# Nanobody mutations at the surface of a DUF1330 protein

A phenylalanine in a helix is the only aromatic residue of the site examined here on the target, a DUF1330 domain-containing protein from Stappiaceae. The rest of the site is largely aliphatic or charged and spans helices, strands and loops. The binder is a nanobody (VHH). All structures and effects on binding described here are predictions, and nothing has been measured.

Target sequence: MKKGYIVARVQIHDPEGFKTYLDIGLPSLDRFGGRSLVLGGQYTTFEGQERERHVVIEFDSYQTALDCYNSPEYQAAAEIRKRYAETDLVVVEGT

Starting nanobody: QVQLQESGGGLVQAGGSLRLSCVASGRSISDYSTVWFRQAPGKERKFVAAIYKTYADYAESVKGRFTISRDNAKNTVHLQMNSLKPEDTAVYYCHSRDWFLGEEYWGKGTQVTVSS

Co-folded model of the target and the binder:
């Protein structure tokens, strides 16, 4: 079964506010079985705009990742995230 | 070092109740989400309930029957399981994750068996 992914690059303006987003969003990620493969690890930016945090969350399928992102609970958390961080975020199917 | 220890499992008749506990050491539960998962033999581990601060969430299959709560003074999360069904039979795991730093901790699990 092909997996699904949330892939994000984040620039944090307010670390305390960003932590609030994480705290509110955590039940949604756990509820949908999200597994972190990359979560703010060491990075080197070779091309494109620099971002300070990189995230890859794996789900059992593309649709599961979409359902998580679109869930009311995650969307409420995402509104908080957008106030305190700039994010490039995509849901994508793996191989 | 963060450690999670579950307790409160056992054998109970259908319709009965059990109260599970997850005691954390090495970190305060007030700063992190705590999640209960369960795994029936030969099945994948499934989400049951989660708590963070005032937020609680439940799998649809347990809503209205299970209640998650916490006692910050004892650094303990509880799962009250009422109206138990044979389908609730599983090993129940306590889980804590730091979504910022990526640290992840699991308890060893406690067996819950619900007989007809």

Numbering is sequential along each chain and follows no antibody scheme. Each mutant is compared with the parent, the best design at that point.

## CDR2 and the middle of CDR3

Y52M/F100W, which alters CDR2 and CDR3 together, is predicted to stabilize the complex. The starting nanobody cannot be placed reliably on the target. In the mutant, Met52 rests on target Pro27, while Trp100 lies against target Ile12, Phe18, Leu22 and Arg53 and makes a backbone hydrogen bond with that arginine. A large indole plausibly suits this mostly nonpolar patch, although the effects of the two mutations cannot be separated. Both are carried forward.

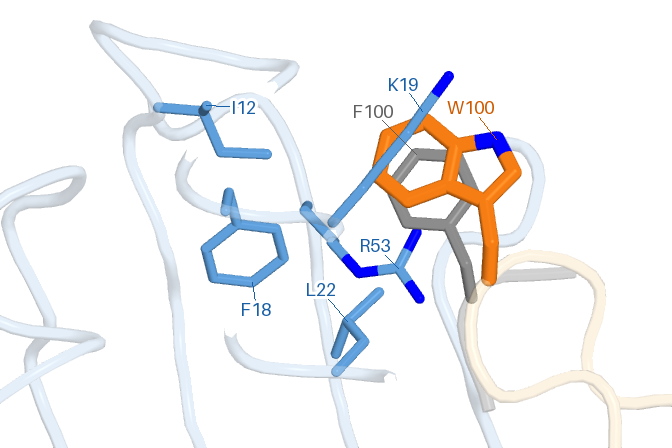
F100W beside target Ile12, Phe18, Leu22 and Arg53, with the old side chain gray, the new one orange and target residues blue. Here and below, any dashes link polar atoms that lie close in one sampled model; the text follows the consensus of the predictions, so the two can differ.

Y55W in CDR2 leaves predicted stability about the same. Tyr55 contacts target Ile24 and hydrogen bonds to its backbone, whereas tryptophan keeps only the nonpolar contact. The larger ring brings no evident advantage, and tyrosine stays.

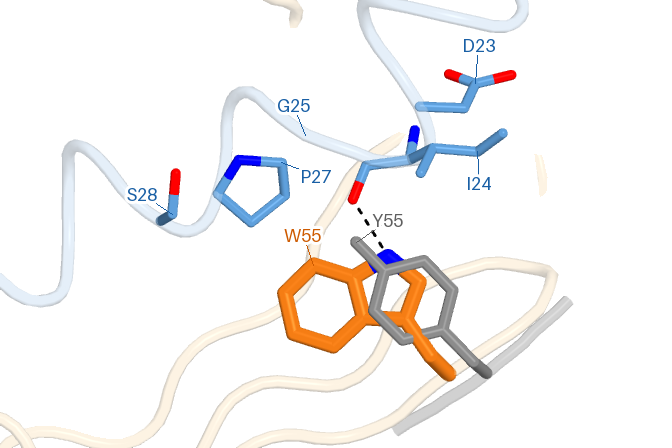
Y55W with target Asp23, Ile24, Gly25 and Pro27.

L101S in CDR3 is computed to be favorable. Leu101 has no persistent partner, and serine only grazes target Leu39. Elsewhere, binder Met52 gains contact with target Asp23, and binder Lys63 approaches the similarly charged target Arg31. A small polar residue may suit a position where a hydrophobic one goes unused. Ser101 enters the parent.

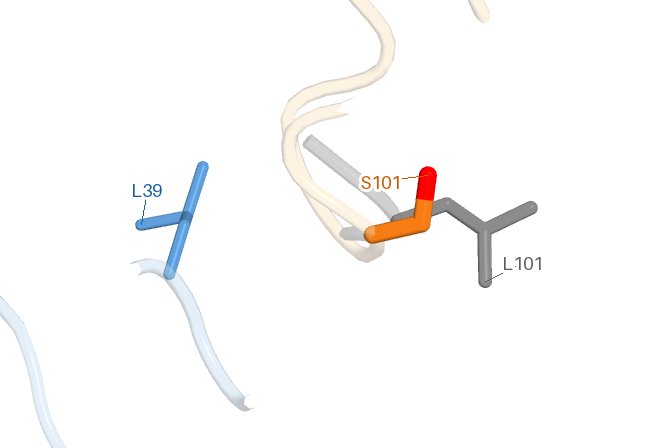
L101S next to target Leu39.

W100I is predicted to destabilize the complex severely. Trp100 of the parent engages target Ile12, Phe18, Leu22 and Arg53, but the mutant has no dependable binding mode. Hydrophobicity alone appears insufficient, probably because a short, branched side chain cannot cover the surface that the indole spans.

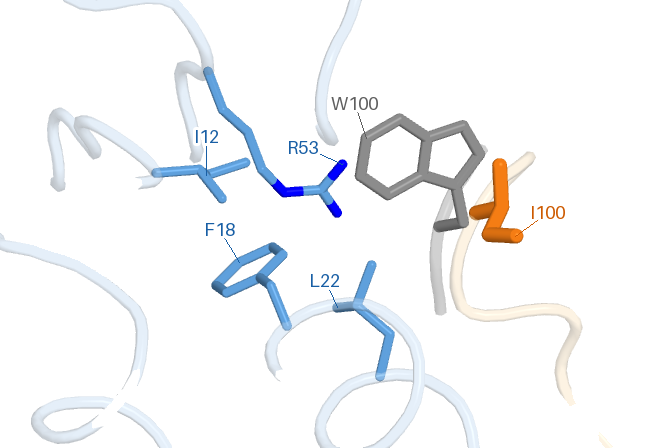
W100I among target Ile12, Phe18, Leu22 and Arg53.

## The start of CDR3 and the CDR2 loop

The double mutation Y55H/R97K is computed to be strongly unfavorable. In the parent, Tyr55 lies against target Ile24 and Pro27. Arg97 in CDR3 forms a salt bridge with target Asp30 and hydrogen bonds to target Ser36 and the Gly34 backbone. The mutant's placement is uncertain. Lysine keeps the charge but lacks the guanidinium group that can reach several acceptors at once, which may explain the loss, though His55 could also contribute.

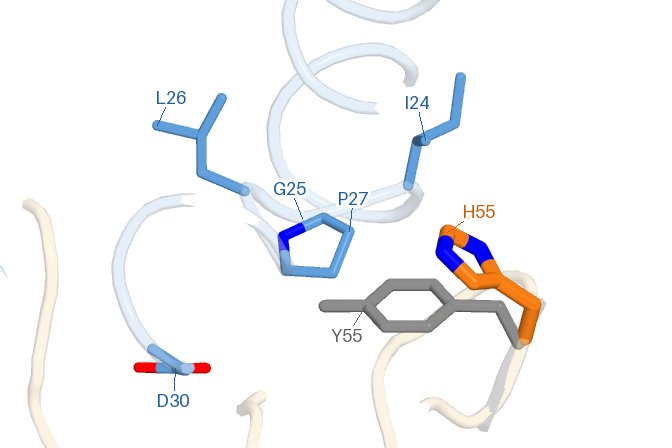
Y55H laid onto the parent's pose, near target Ile24, Pro27 and Asp30.

T54V in CDR2 is computed to be neutral. Threonine only brushes target Ile24, and the similarly shaped but nonpolar valine sits more fully against it. This closer contact yields no clear benefit, so the parent is unchanged.

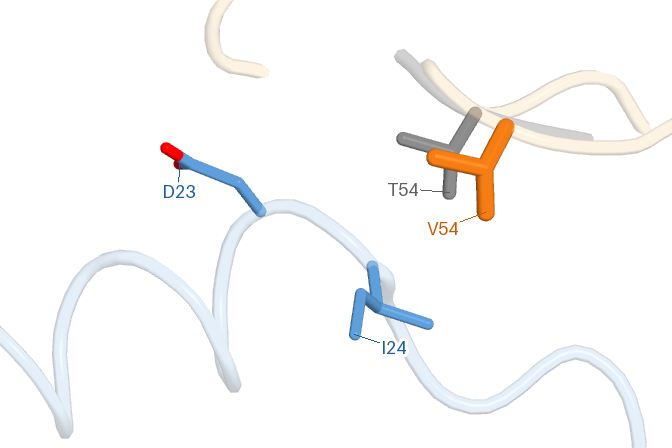
T54V beside target Asp23 and Ile24.

R97N is predicted to destabilize the complex. Arginine's links to target Asp30, Gly34 and Ser36 give way to a model with no settled orientation. Asparagine can form hydrogen bonds, but it is uncharged and probably too short to bridge these partners.

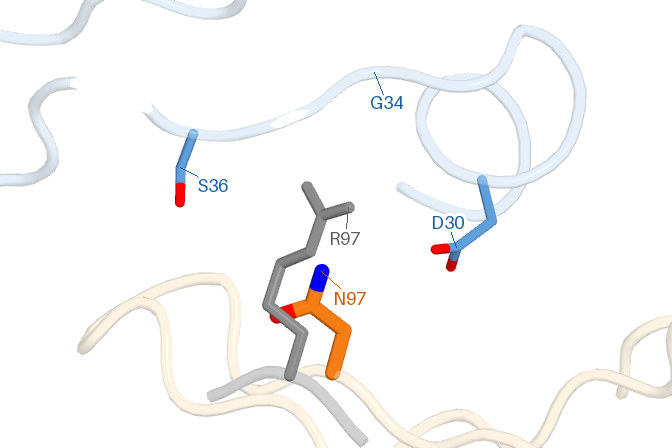
R97N with target Asp30, Gly34 and Ser36.

For Y55F, the computed effect is unfavorable. Tyr55 contacts both Ile24 and Pro27 of the target, while phenylalanine retains only Ile24. The lost proline contact is at best a tentative explanation, and the missing hydroxyl has no hydrogen bond to the target in this parent.

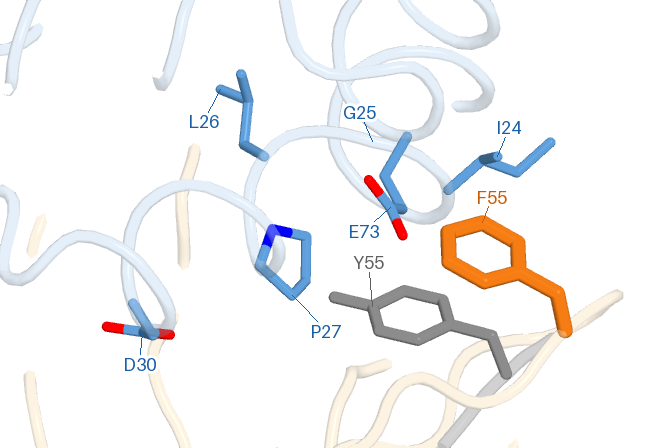
Y55F near target Ile24, Gly25, Leu26 and Pro27.

R97Y/G102S, with both mutations in CDR3, is predicted to destabilize the complex greatly. It replaces the arginine that pairs with target Asp30 and a glycine that skims target Leu39, and no reliable arrangement of the two chains emerges. Tyrosine cannot form the salt bridge, a likely cause in view of R97N, but a cost from Ser102 cannot be excluded.

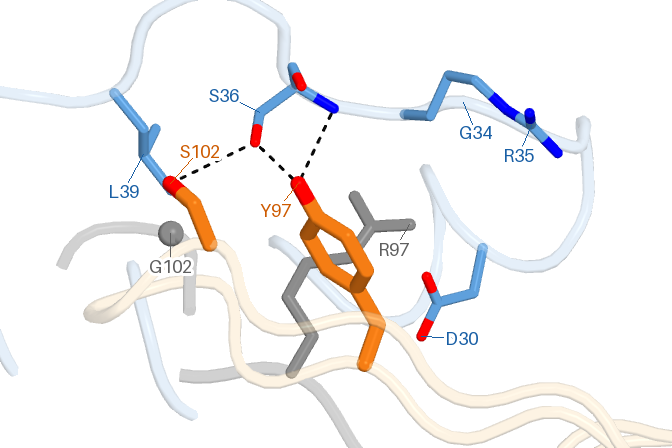
R97Y/G102S with target Asp30, Gly34, Ser36 and Leu39.

Y55I makes essentially no difference to predicted stability. Isoleucine reaches target Ile24 and Pro27 only lightly, where tyrosine lies against both. Binder Met52 also loses target Asp23, binder Tyr58 loses its backbone hydrogen bond with target Arg31, and binder Lys63 is no longer near that arginine's positive charge. Reduced repulsion might offset the losses, but the contacts do not clearly explain why isoleucine is tolerated and phenylalanine is not. The parent keeps Tyr55.

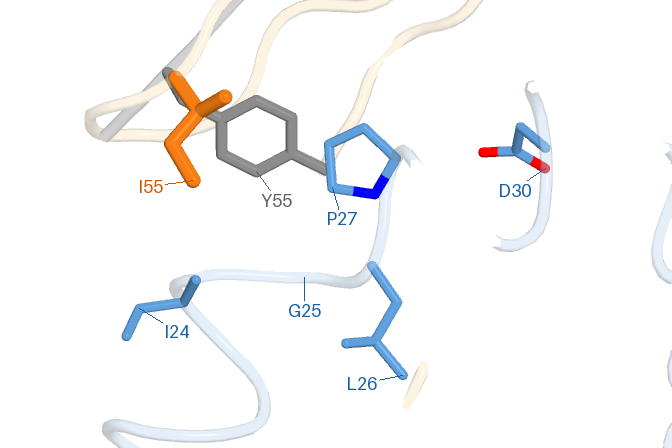
Y55I alongside target Ile24, Pro27 and Asp30.

Y58L in CDR2 is likewise computed to be neutral and is not retained. Tyr58 makes a backbone hydrogen bond with target Arg31, whereas leucine has no lasting contact. Neither the ring nor that bond seems essential in this parent.

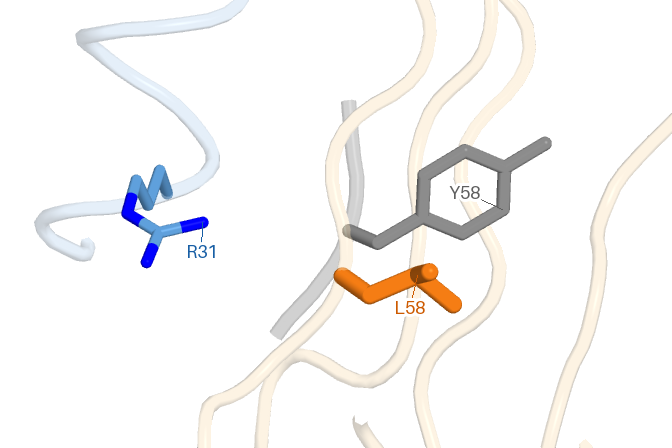
Y58L next to target Arg31.

R97G is computed to be highly unfavorable. Glycine removes the entire side chain that joins target Asp30, Gly34 and Ser36, and the nanobody no longer adopts a well-defined position. Together with R97N, this single mutation shows that the modelled complex depends on Arg97 itself.

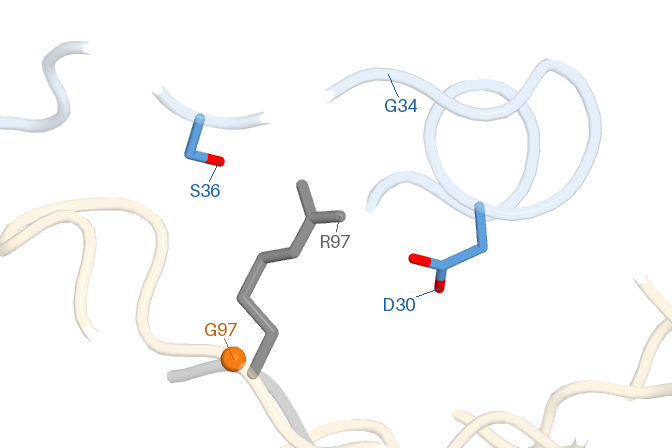
R97G laid onto the parent's pose, with target Asp30, Gly34 and Ser36.

## CDR1 and the contact surfaces of CDR2 and CDR3

S101M/G102V in CDR3 is predicted to destabilize the complex by a wide margin. Both parent residues make only glancing contact with target Leu39, yet the mutant cannot be positioned with confidence. Larger side chains may crowd this edge, or valine may disallow a backbone shape available to glycine. The pair does not reveal which mutation is responsible.

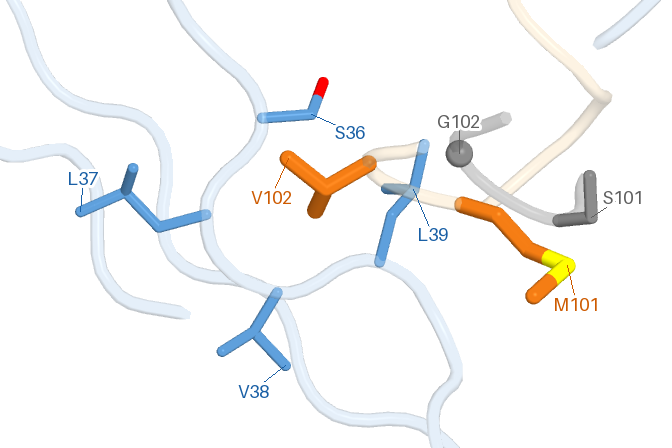
S101M/G102V laid onto the parent's pose, beside target Ser36, Leu37, Val38 and Leu39.

Y32L in CDR1 is predicted to stabilize the complex. Neither residue contacts the target consistently. Elsewhere, binder Trp99 gains contact with target Gly25, binder Met52 loses target Asp23, and binder Lys63 moves away from target Arg31. The benefit is presumably indirect, perhaps through the way CDR1 supports the neighboring loops. This mutant becomes the parent.

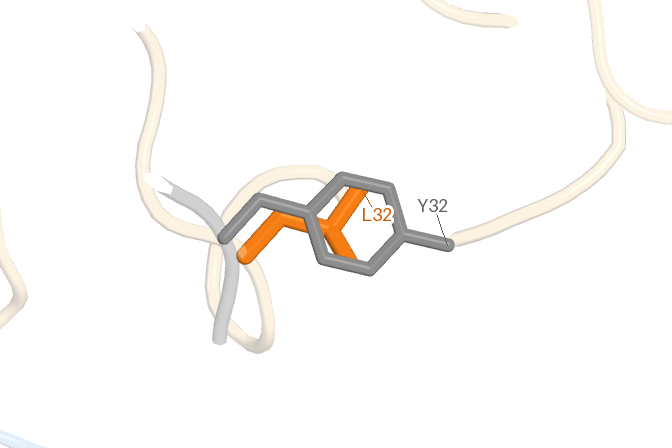
Y32L, with no target residue close enough to be drawn.

The CDR2 triple mutation T54V/Y55G/Y58W is computed to be favorable. Where Thr54 only grazes target Asp23, Val54 lies against Asp23 and Ile24 and forms a hydrogen bond with Asp23 from backbone to backbone. Gly55 gives up tyrosine's contacts with target Ile24 and Pro27, including a hydrogen bond to the Ile24 backbone present in this parent. Trp58 preserves the backbone hydrogen bond with target Arg31. Because T54V alone is neutral in an earlier parent, glycine may help by letting the loop settle closer, but no mutant isolates that effect. All three mutations are carried forward.

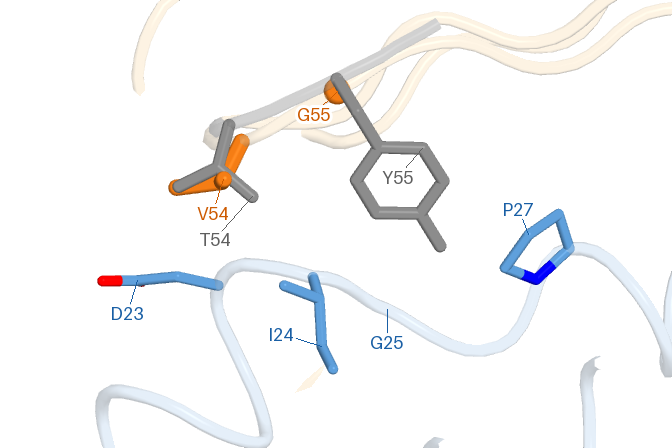
T54V and Y55G with target Asp23, Ile24, Gly25 and Pro27.

With A59L in CDR2, the computed effect is unfavorable. Alanine lightly touches target Arg31, and leucine finds no regular partner. Binder Arg97 regains a hydrogen bond to target Ser36, but binder Trp58 loses its bond with Arg31, and framework Phe37 separates from target Asp30. The added bulk may shift this side of the nanobody, and Ala59 stays.

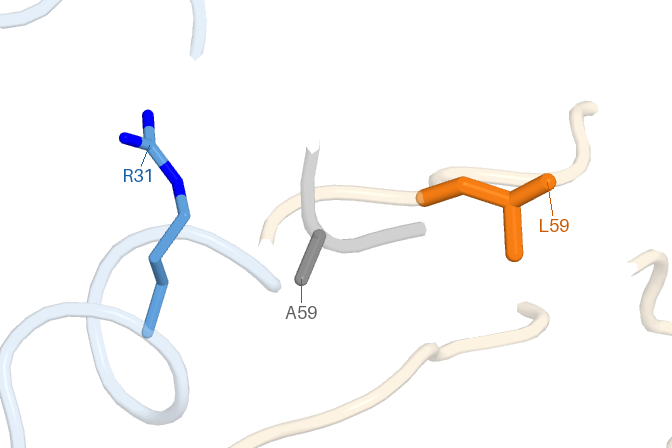
A59L beside target Arg31.

D57E/D98Y/G102L is predicted to destabilize the complex sharply. In the parent, Asp57 of CDR2 rests on target Pro27 and forms a salt bridge with target Arg31, while Asp98 and Gly102 of CDR3 skim target Leu39. The mutant has no trustworthy binding geometry. All three residues grow, so crowding is plausible, but the loss cannot be assigned to any one of them.

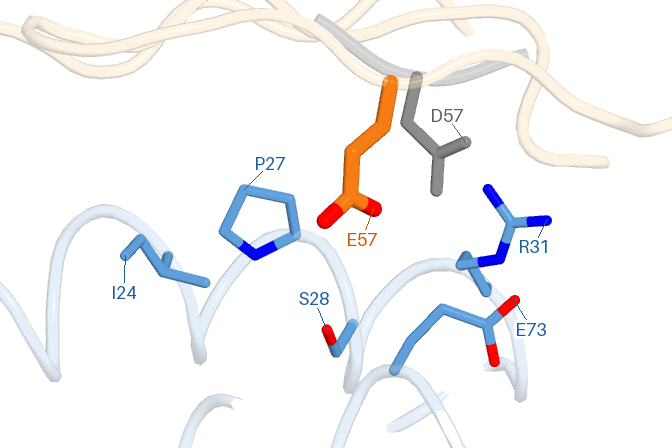
D57E near target Ile24, Pro27, Ser28 and Arg31.

I29L in CDR1 is computed to be favorable and is adopted. Neither isoleucine nor leucine has a persistent target contact, and the only change at the interface is that binder Trp99 loses contact with target Leu22. The contacts do not explain the gain.

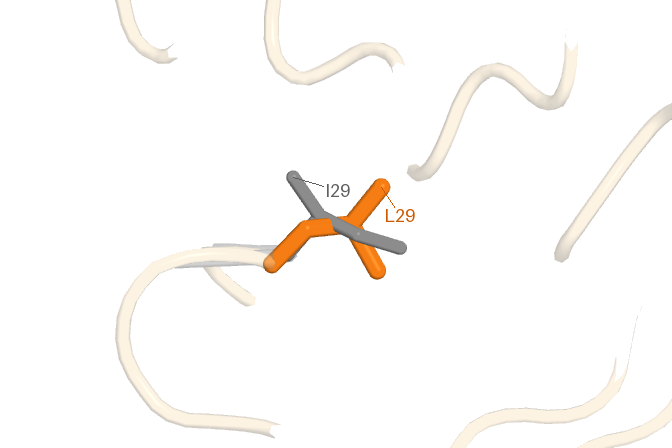
I29L, with no target residue near enough to appear.

K53R in CDR2 is predicted to destabilize the complex. Both residues lie against target Asp23 and hold it through a salt bridge and a hydrogen bond between backbones. Arginine even avoids lysine's close approach to the positive target Lys19, so the contacts offer no reason for the loss. Lys53 is retained.

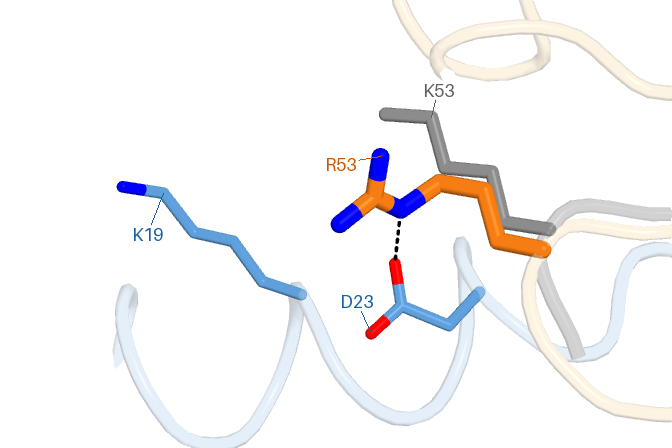
K53R with target Lys19 and Asp23.

## The interface as a whole

The best design overall carries I29L/Y32L/Y52M/T54V/Y55G/Y58W/F100W/L101S. Together these mutations are computed to be strongly favorable relative to the starting nanobody, and the interface is predicted with confidence.

Final nanobody: QVQLQESGGGLVQAGGSLRLSCVASGRSLSDLSTVWFRQAPGKERKFVAAIMKVGADWAESVKGRFTISRDNAKNTVHLQMNSLKPEDTAVYYCHSRDWWSGEEYWGKGTQVTVSS

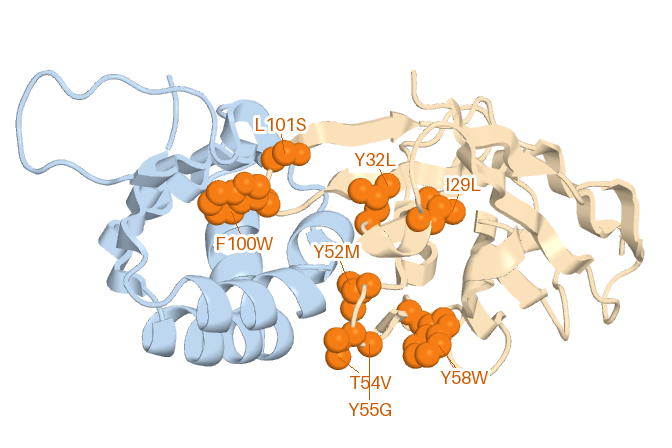
The final complex, with the target pale blue, the binder pale orange and side chains that differ from the start as orange spheres.

The predictions favor a binder with two anchors in CDR3. Position 100 calls for a broad aromatic side chain, here tryptophan, against target Ile12, Phe18, Leu22 and Arg53. Position 97 calls for arginine, whose long, positive side chain pairs with target Asp30. Between them, Trp99 covers target Gly25, Leu26 and Leu29, and binder Val35, Phe37 and Phe47 also lie against target Asp30, although no mutant tests these four binder residues.

In CDR2, the favored arrangement combines nonpolar and charged contacts. Met52 and Val54 cover the target surface around Ile24 and Pro27, and the backbone at binder positions 53 and 54 hydrogen bonds to that of target Asp23. Binder Lys53 and Asp57 form salt bridges with target Asp23 and Arg31, respectively. Gly55 and Trp58 are supported only in combination with Val54. Positions with little or no contact also matter, with serine preferred at binder position 101 and leucine at 29 and 32.

The predictions argue against replacing binder Arg97, shrinking Trp100 to isoleucine or enlarging Ala59 to leucine. Gly102 is safest left alone, since every mutant that replaces it fares much worse, although always alongside other mutations. Even conservative exchanges need checking on this surface, as K53R and Y55F are both computed to be unfavorable.